Student: The target is a thioredoxin-like fold domain-containing protein from the Asgard group.

Target sequence: MTDENGEETEAEDDSEKVEIILFKSDTCAFCPRAEEVLRQTIEDFDPGMFKITTYNVSEDPEKAEEFGVFALPTIIIGGMSVTGIPDPEMLLKMILGSKIGMRR

Starting binder: GKIDLPLEREPLEPGRPLFVDIPAIVESEREAERAFERVAEEVYERAKKRYPNITVRGTLQYEELPDGRLYAAFNFMFLVRN

In silico complex, binder last:
């Protein structure tokens, strides 16, 4: 049945995105700076490459516990995390490492 | 001390973490680290006095100001479980 191979095409598209998760709050001193660094870091990539999720722990604090987040800001890419104002080179390494790991 | 801890004004809800930033301006990374240790000790003592089973996690974050000093945030997470 040739239609059963549609999974191949769908799986390739579905599994291609790099997931980025950002944790912040309304009062977090360095969260605006971390958001800016992240935005600038990814601006030269294809926007369709990323799945970006933001959790505001002022509104949804339980999400922080679910992911083991104990400090803000925290950015999680491919299961790797950084806290505080991220180094753009570190974010790039996490993005590239996540993309390589996704294909393996 | 002069540190404002919201958990002393309003009760914590079990299972809902509270995040607090405490700002400081310091001269160096070493000073930031020493200040963080003193602040963390006070924060831990006051938090545990109010909630003996509280979890407290602290991190030190900073960036350099144009004049060479550091703007630091002493970031704390507080959690009381059910």
């Amino acid at each position: 049945m040739t239609d059963e191979n549609g999974e191949e095409t769908e799986a390739e598209d579905d599994s291609e995105k790099v997931e980025i998760i950002l944790f912040k709050s309304d009062t977090c001193a360095f969260c605006p700076r971390a958001e800016e660094v992240l935005r600038q870091t990814i601006e030269d990539f294809d926007p369709g490459m990323f799945k970006i999720t933001t959790y505001n722990v002022s509104e949804d604090p339980e999400k922080a516990e679910e992911f083991g987040v104990f400090a803000l800001p925290t950015i999680i890419i491919g299961g790797m995390s950084v806290t505080g104002i991220p180094d753009p080179e570190m974010l790039l390494k996490m993005i590239l490492g996540s993309k390589i790991g996704m294909r393996r | 001390g002069k540190i404002d801890l919201p958990l002393e004004r309003e009760p914590l809800e079990p299972g809902r973490p509270l995040f607090v930033d405490i700002p400081a301006i310091v001269e160096s990374e070493r000073e930031a680290e020493r200040a963080f240790e003193r602040v963390a000790e006070e924060v831990y003592e006051r938090a545990k006095k109010r909630y003996p089973n509280i979890t407290v996690r602290g991190t030190l974050q900073y960036e350099e100001l144009p004049d060479g000093r550091l703007y630091a945030a002493f970031n704390f997470m507080f959690l009381v479980r059910n």

Tutor: Every structure and outcome here is predicted; none comes from measurement.

Student: The starting binder is our template. What does R57W do to it in the first round?

Tutor: Predicted binding is far weaker. Binder R57, on the second strand, lies against target F70, and with tryptophan the binder has no reliable placement. A rigid ring may fit poorly where a long, flexible chain rests.

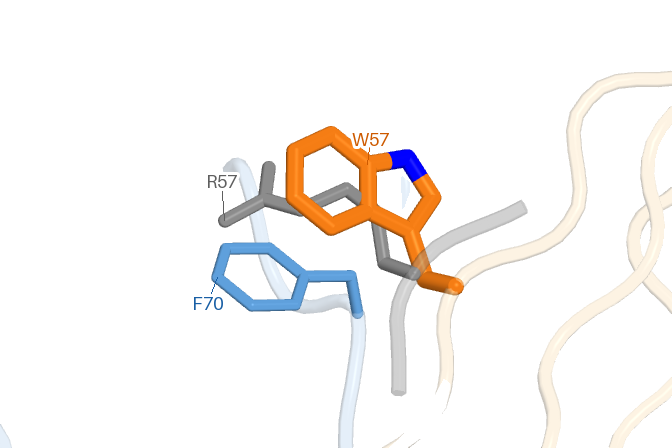
R57W beside target F70, with the old side chain gray, the new one orange and target residues blue. These views use one predicted model apiece and draw its polar contacts as dashes; the text goes by what most predictions agree on, which may be fewer bonds.

Student: And R57W together with F19I?

Tutor: That variant is much less likely to bind, by the model. Binder F19, on the first strand, nestles among target V57, A64, F70, A71 and L72. The new arrangement is uncertain, and since R57W is damaging alone, isoleucine's share is unknown.

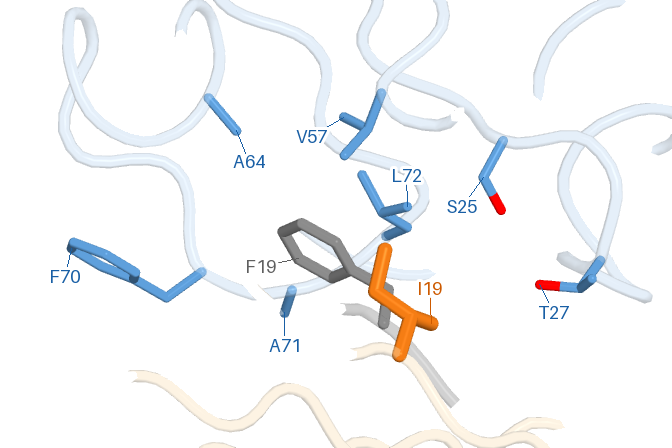
F19I with target V57, A64, F70, A71 and L72.

Student: What about P17I, in a binder loop?

Tutor: It is expected to be a weaker binder. Proline touches target P61 and E65, while isoleucine touches A64 and E65. Packing also disappears between binder R16 and target E62, and between binder N75 and target A71, suggesting that proline's rigidity helps seat the wider interface.

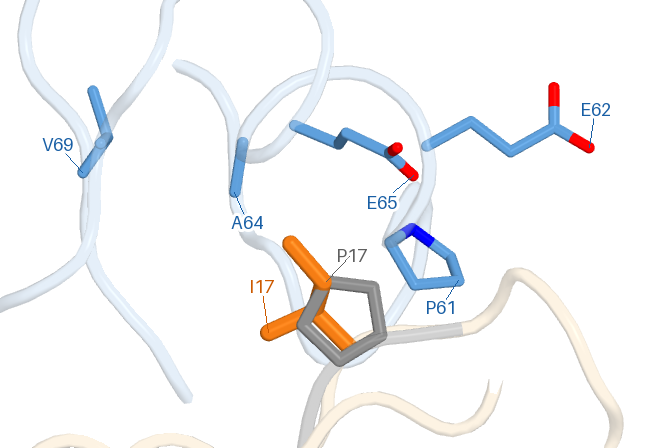
P17I near target P61, E62, A64 and E65.

Student: How does Q61Y fare?

Tutor: Predicted binding is weaker. Binder Q61, on the second strand, contacts target F30 and G84 and hydrogen-bonds to the backbone of target L72. Tyrosine keeps all this and adds packing against target L72 and T83, but binder N75 loses touch with target A71. The contacts do not clearly explain the decline.

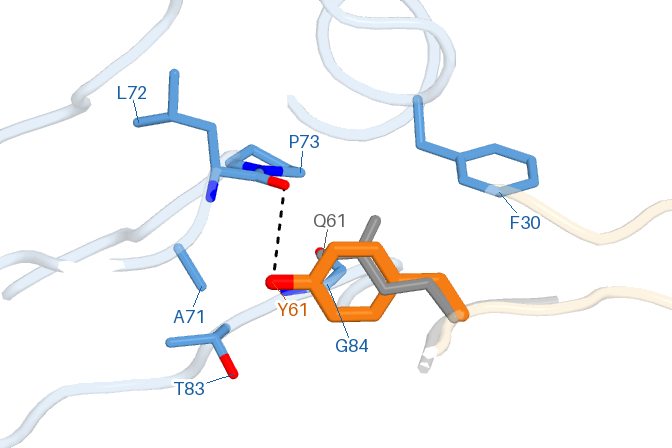
Q61Y among target F30, L72, T83 and G84.

Student: What happens with R57S and L79E?

Tutor: The model makes binding far less likely and settles on no clear complex. Serine is probably too short to replace arginine against target F70. Binder L79, on the third strand, grazes target E65, so glutamate there could bring like charges together. Either substitution may be responsible.

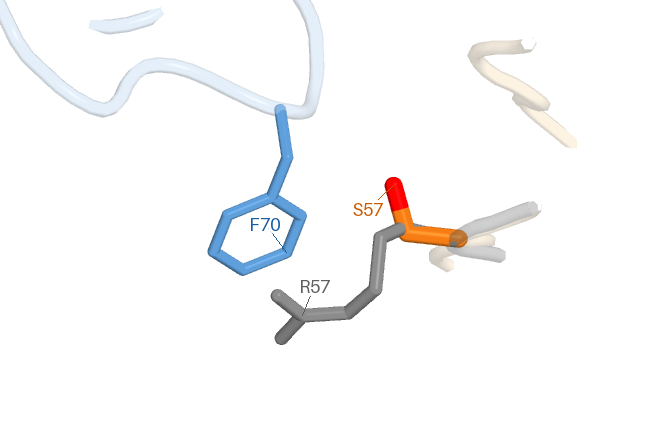
R57S near target F70, with the variant laid onto the template's pose.

Student: And F19W with R81N?

Tutor: Predicted binding is much weaker, and the new contacts cannot be trusted. Tryptophan may be too bulky for the hydrophobic patch that binder F19 occupies. Asparagine also removes the charge behind the salt bridge from binder loop residue R81 to target E65. This round cannot separate those effects.

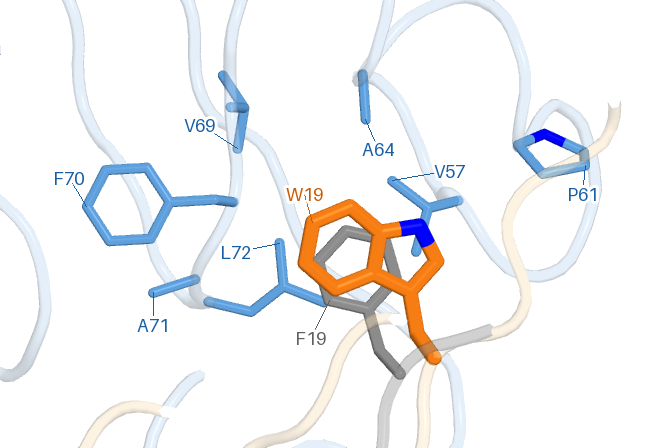
F19W among target V57, A64, F70, A71 and L72.

Student: What do I3V and E63L give?

Tutor: A weaker binder is expected. Binder loop position 3 has no lasting target contact with either residue. Binder E63, on the second strand, rests against target F30 and I85 and forms a salt bridge with target R33. Leucine preserves the packing but loses the charge pair, which is the likelier cause.

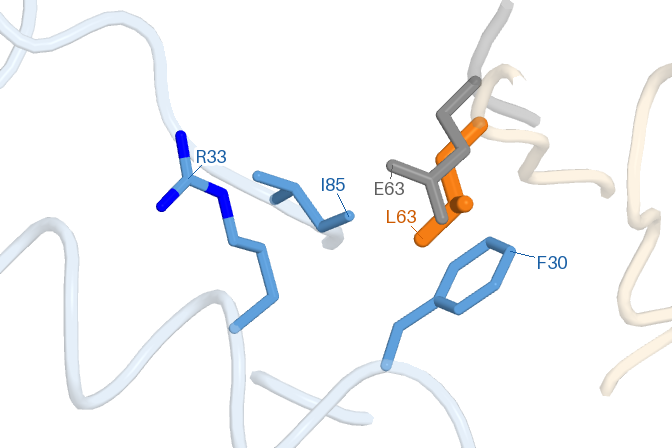
E63L beside target F30, R33 and I85.

Student: Suppose E63F comes with T59M.

Tutor: By the model, this design is far less likely to bind, and its position on the target is unresolved. Phenylalanine cannot form the salt bridge to target R33. Binder T59, on the same strand, only brushes target F70 and A71, and a longer methionine might crowd them.

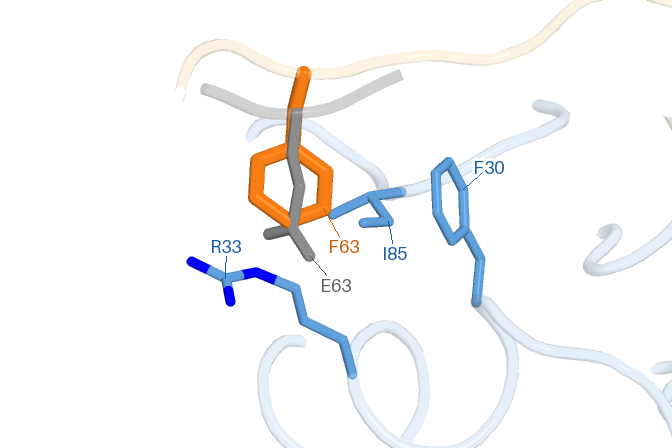
E63F with target F30, R33 and I85.

Student: What does A72P do?

Tutor: It makes predicted binding far weaker. Binder A72 has no steady contact with the target, yet the variant finds no dependable placement. Proline lacks a backbone amide hydrogen and suits strands poorly, so it may distort the binder's third strand, where neighbors Y71 and A73 both meet target F30.

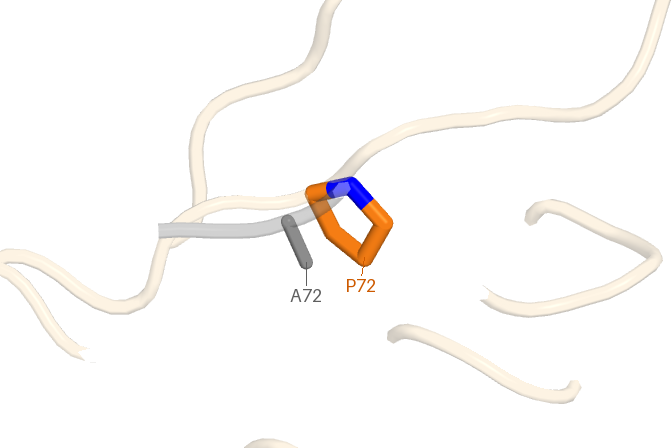
A72P, with no target residue close enough to be drawn.

Student: How about F19I with Y71F?

Tutor: This is expected to be a much weaker binder, with no clear docking arrangement. Branched isoleucine may cover the patch around target F70 and L72 less well than a flat ring. Binder Y71 also loses its hydroxyl beside target F30, so neither substitution is isolated.

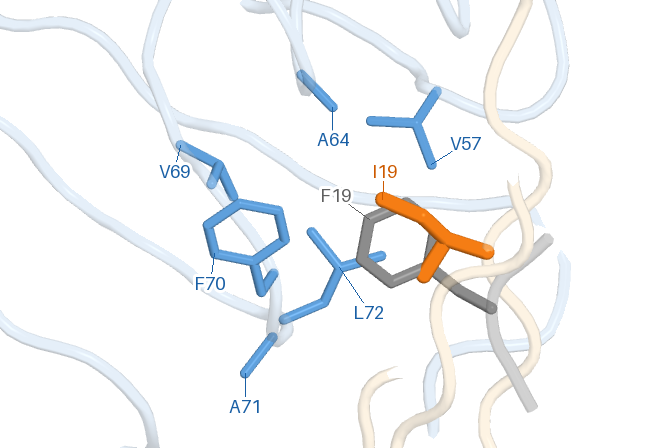
F19I near target V57, A64, V69, F70, A71 and L72.

Student: And R81V alone?

Tutor: Predicted binding is about the same, and the template stays. Valine gives up the salt bridge to target E65 and makes no stable contact in its place. That bridge seems dispensable, perhaps because water competes for it, which points toward F19W as the main problem in the round with R81N.

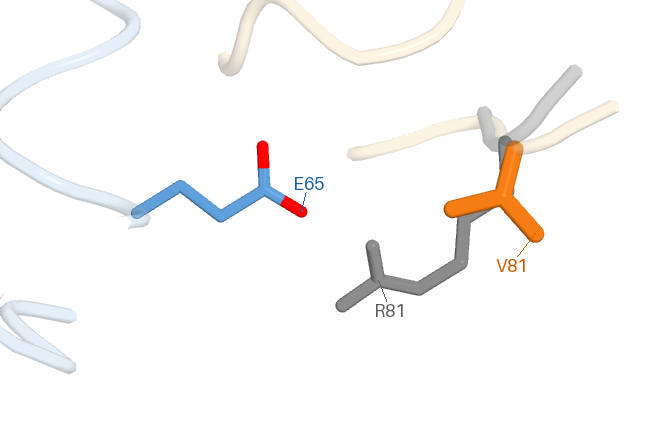
R81V beside target E65.

Student: What follows from F19P and E63N?

Tutor: Binding becomes much less likely, according to the model, which cannot place this variant with confidence. Proline removes the binder's ring from the hydrophobic patch and may disrupt the first strand, while asparagine lacks the charge that pairs with target R33. Both could contribute.

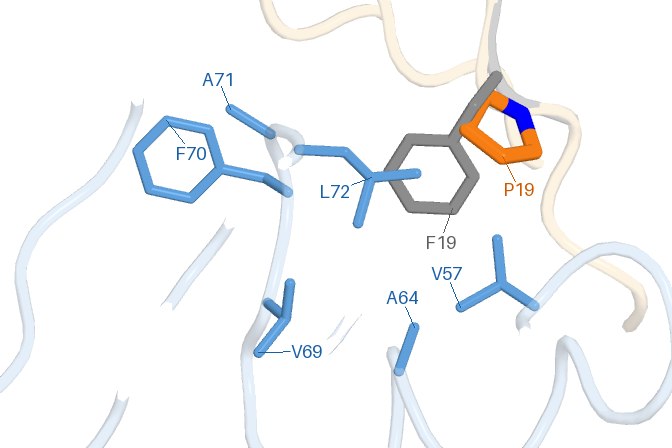
F19P laid onto the template's pose, near target V57, A64, F70, A71 and L72.

Student: What about T59N with N75Y?

Tutor: Predicted binding is far weaker. Binder N75, on the third strand, sits against target A71 and hydrogen-bonds to the backbone of target L72. The variant's geometry is uncertain, but tyrosine is probably too large to reproduce that bond. T59N, near target F70 and A71, may also matter.

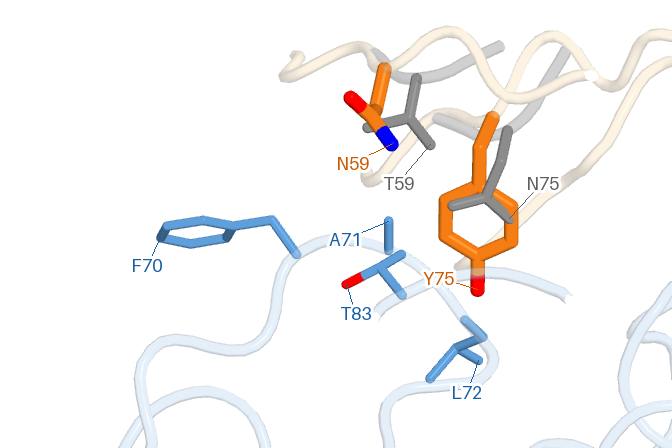
N75Y and T59N with target F70, A71, L72 and T83.

Student: And if P17I is paired with R57S?

Tutor: A far weaker binder is expected, without a well-defined complex. P17I alone costs less, so shortening binder R57 appears to add harm, plausibly by giving up its contact with target F70.

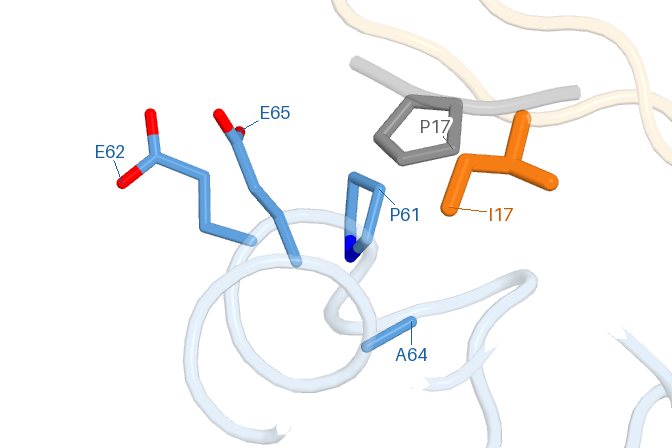
P17I beside target P61, E62, A64 and E65.

Student: How does Q61F turn out?

Tutor: Predicted binding is stronger, and this becomes the template. Phenylalanine loses glutamine's hydrogen bond to target L72, keeps the contacts with target F30 and G84, and adds A71 and T83. A nonpolar ring seems to suit this site. Tyrosine differs only by its hydroxyl, so accommodating that group may cost more than its hydrogen bond returns.

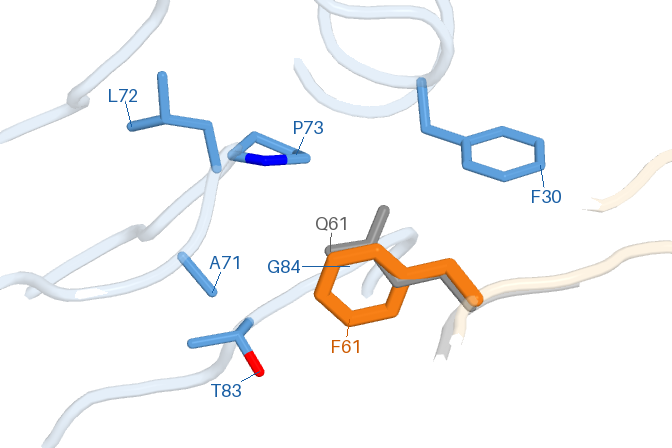
Q61F among target F30, A71, L72, T83 and G84.

Student: On that template, what do P23L and Y71F do?

Tutor: The design is more likely to bind, by the model, and both substitutions carry forward. Binder P23, on the first strand, has no steady target contact, whereas leucine lightly touches target A29. Binder Y71 contacts target A29 and F30 in this template, and phenylalanine keeps only F30. A more regular strand or a less polar ring could explain the gain. The result also suggests that F19I drives the loss in its pairing with Y71F.

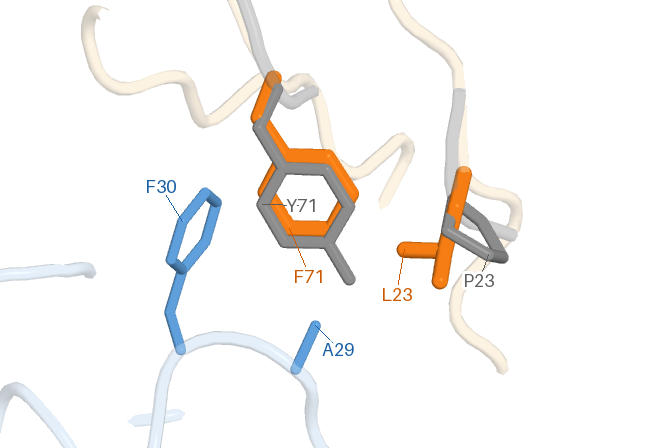
Y71F and P23L beside target A29 and F30.

Student: What is the effect of N75M?

Tutor: Predicted binding is much weaker. Methionine lies against target A71 and L72, and packing also grows between binder L23 and target A29, and between binder F61 and target L72. But asparagine's hydrogen bond to the target L72 backbone is gone. The extra packing apparently cannot make up for leaving that polar group without its partner.

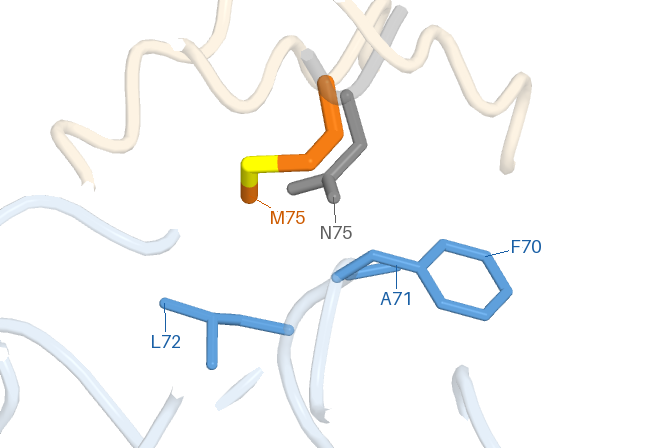
N75M with target F70, A71 and L72.

Student: And N75M combined with F19L?

Tutor: It is expected to be a far weaker binder, and its placement is unreliable. Methionine cannot supply asparagine's hydrogen bond, and leucine may fill the hydrophobic patch less fully than binder F19. Since N75M is so costly alone, leucine's own effect is unclear.

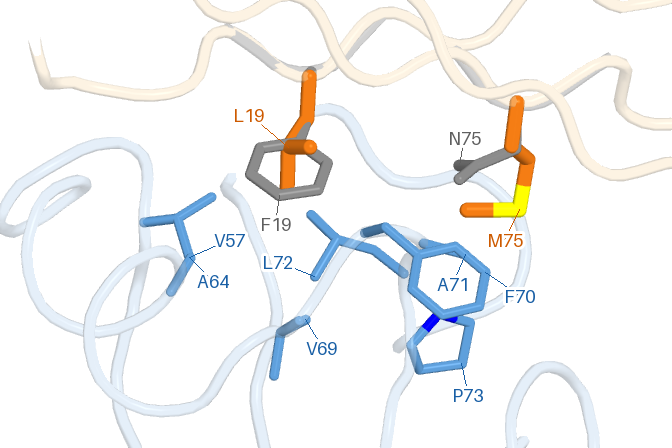
F19L and N75M laid onto the template's pose, near target V57, A64, F70, A71 and L72.

Student: What comes of K2P with T59S?

Tutor: Predicted binding is stronger, so both enter the template. Binder loop position 2 makes no persistent target contact before or after. Binder T59 by now packs against target A71, while serine only skims F70 and A71. The smaller side chain might ease the fit, or proline might stiffen the loop, but the contacts do not settle it.

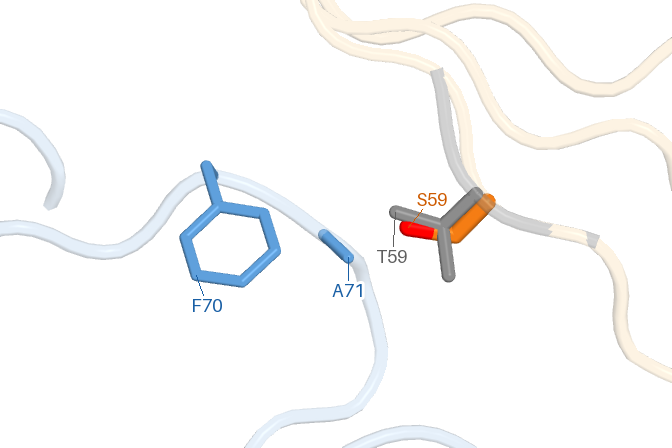
T59S beside target F70 and A71.

Student: Which design is best overall?

Tutor: The one carrying K2P, P23L, T59S, Q61F and Y71F. Its predicted binding is far stronger than the starting binder's, and its interface is modelled with confidence.

Final binder: GPIDLPLEREPLEPGRPLFVDILAIVESEREAERAFERVAEEVYERAKKRYPNITVRGSLFYEELPDGRLFAAFNFMFLVRN

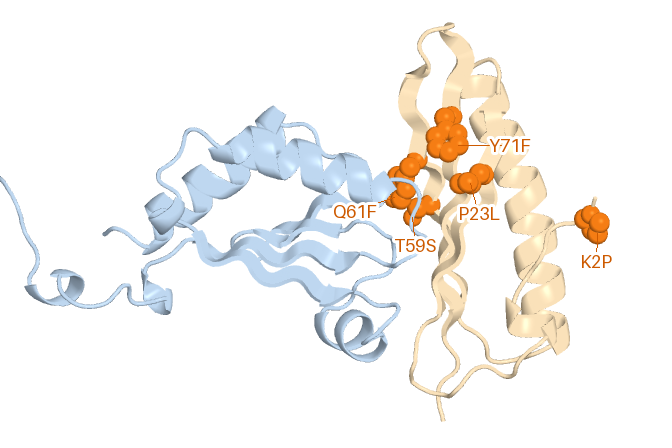
The final complex, with the target pale blue, the binder pale orange and side chains that differ from the start as orange spheres.

Student: So what does this target want from a binder?

Tutor: The predictions favor a sheet that presents nonpolar rings alongside well-placed polar groups. They prefer phenylalanine at binder 19, against target V57, A64 and V69 through L72, and at binder 61, against target F30, A71, T83 and G84. Binder F71 and A73 also cover target F30. Binder L23, F71, P2 and S59 are supported only as the pairs in which they arrive.

Among polar residues, the predictions favor binder N75 for its hydrogen bond to the target L72 backbone, binder E63 for its salt bridge to target R33, and the long chain of binder R57 against target F70. Binder R16 pairs with target E62, and binder D21 bonds to the target A29 backbone, though neither is varied. The salt bridge from binder R81 appears optional.

The predictions argue against replacing binder P17 with isoleucine, putting proline into the third strand, or placing tryptophan at 57 or tyrosine at 61. They also disfavor trading the polar interactions of binder 63 and 75 for hydrophobic bulk.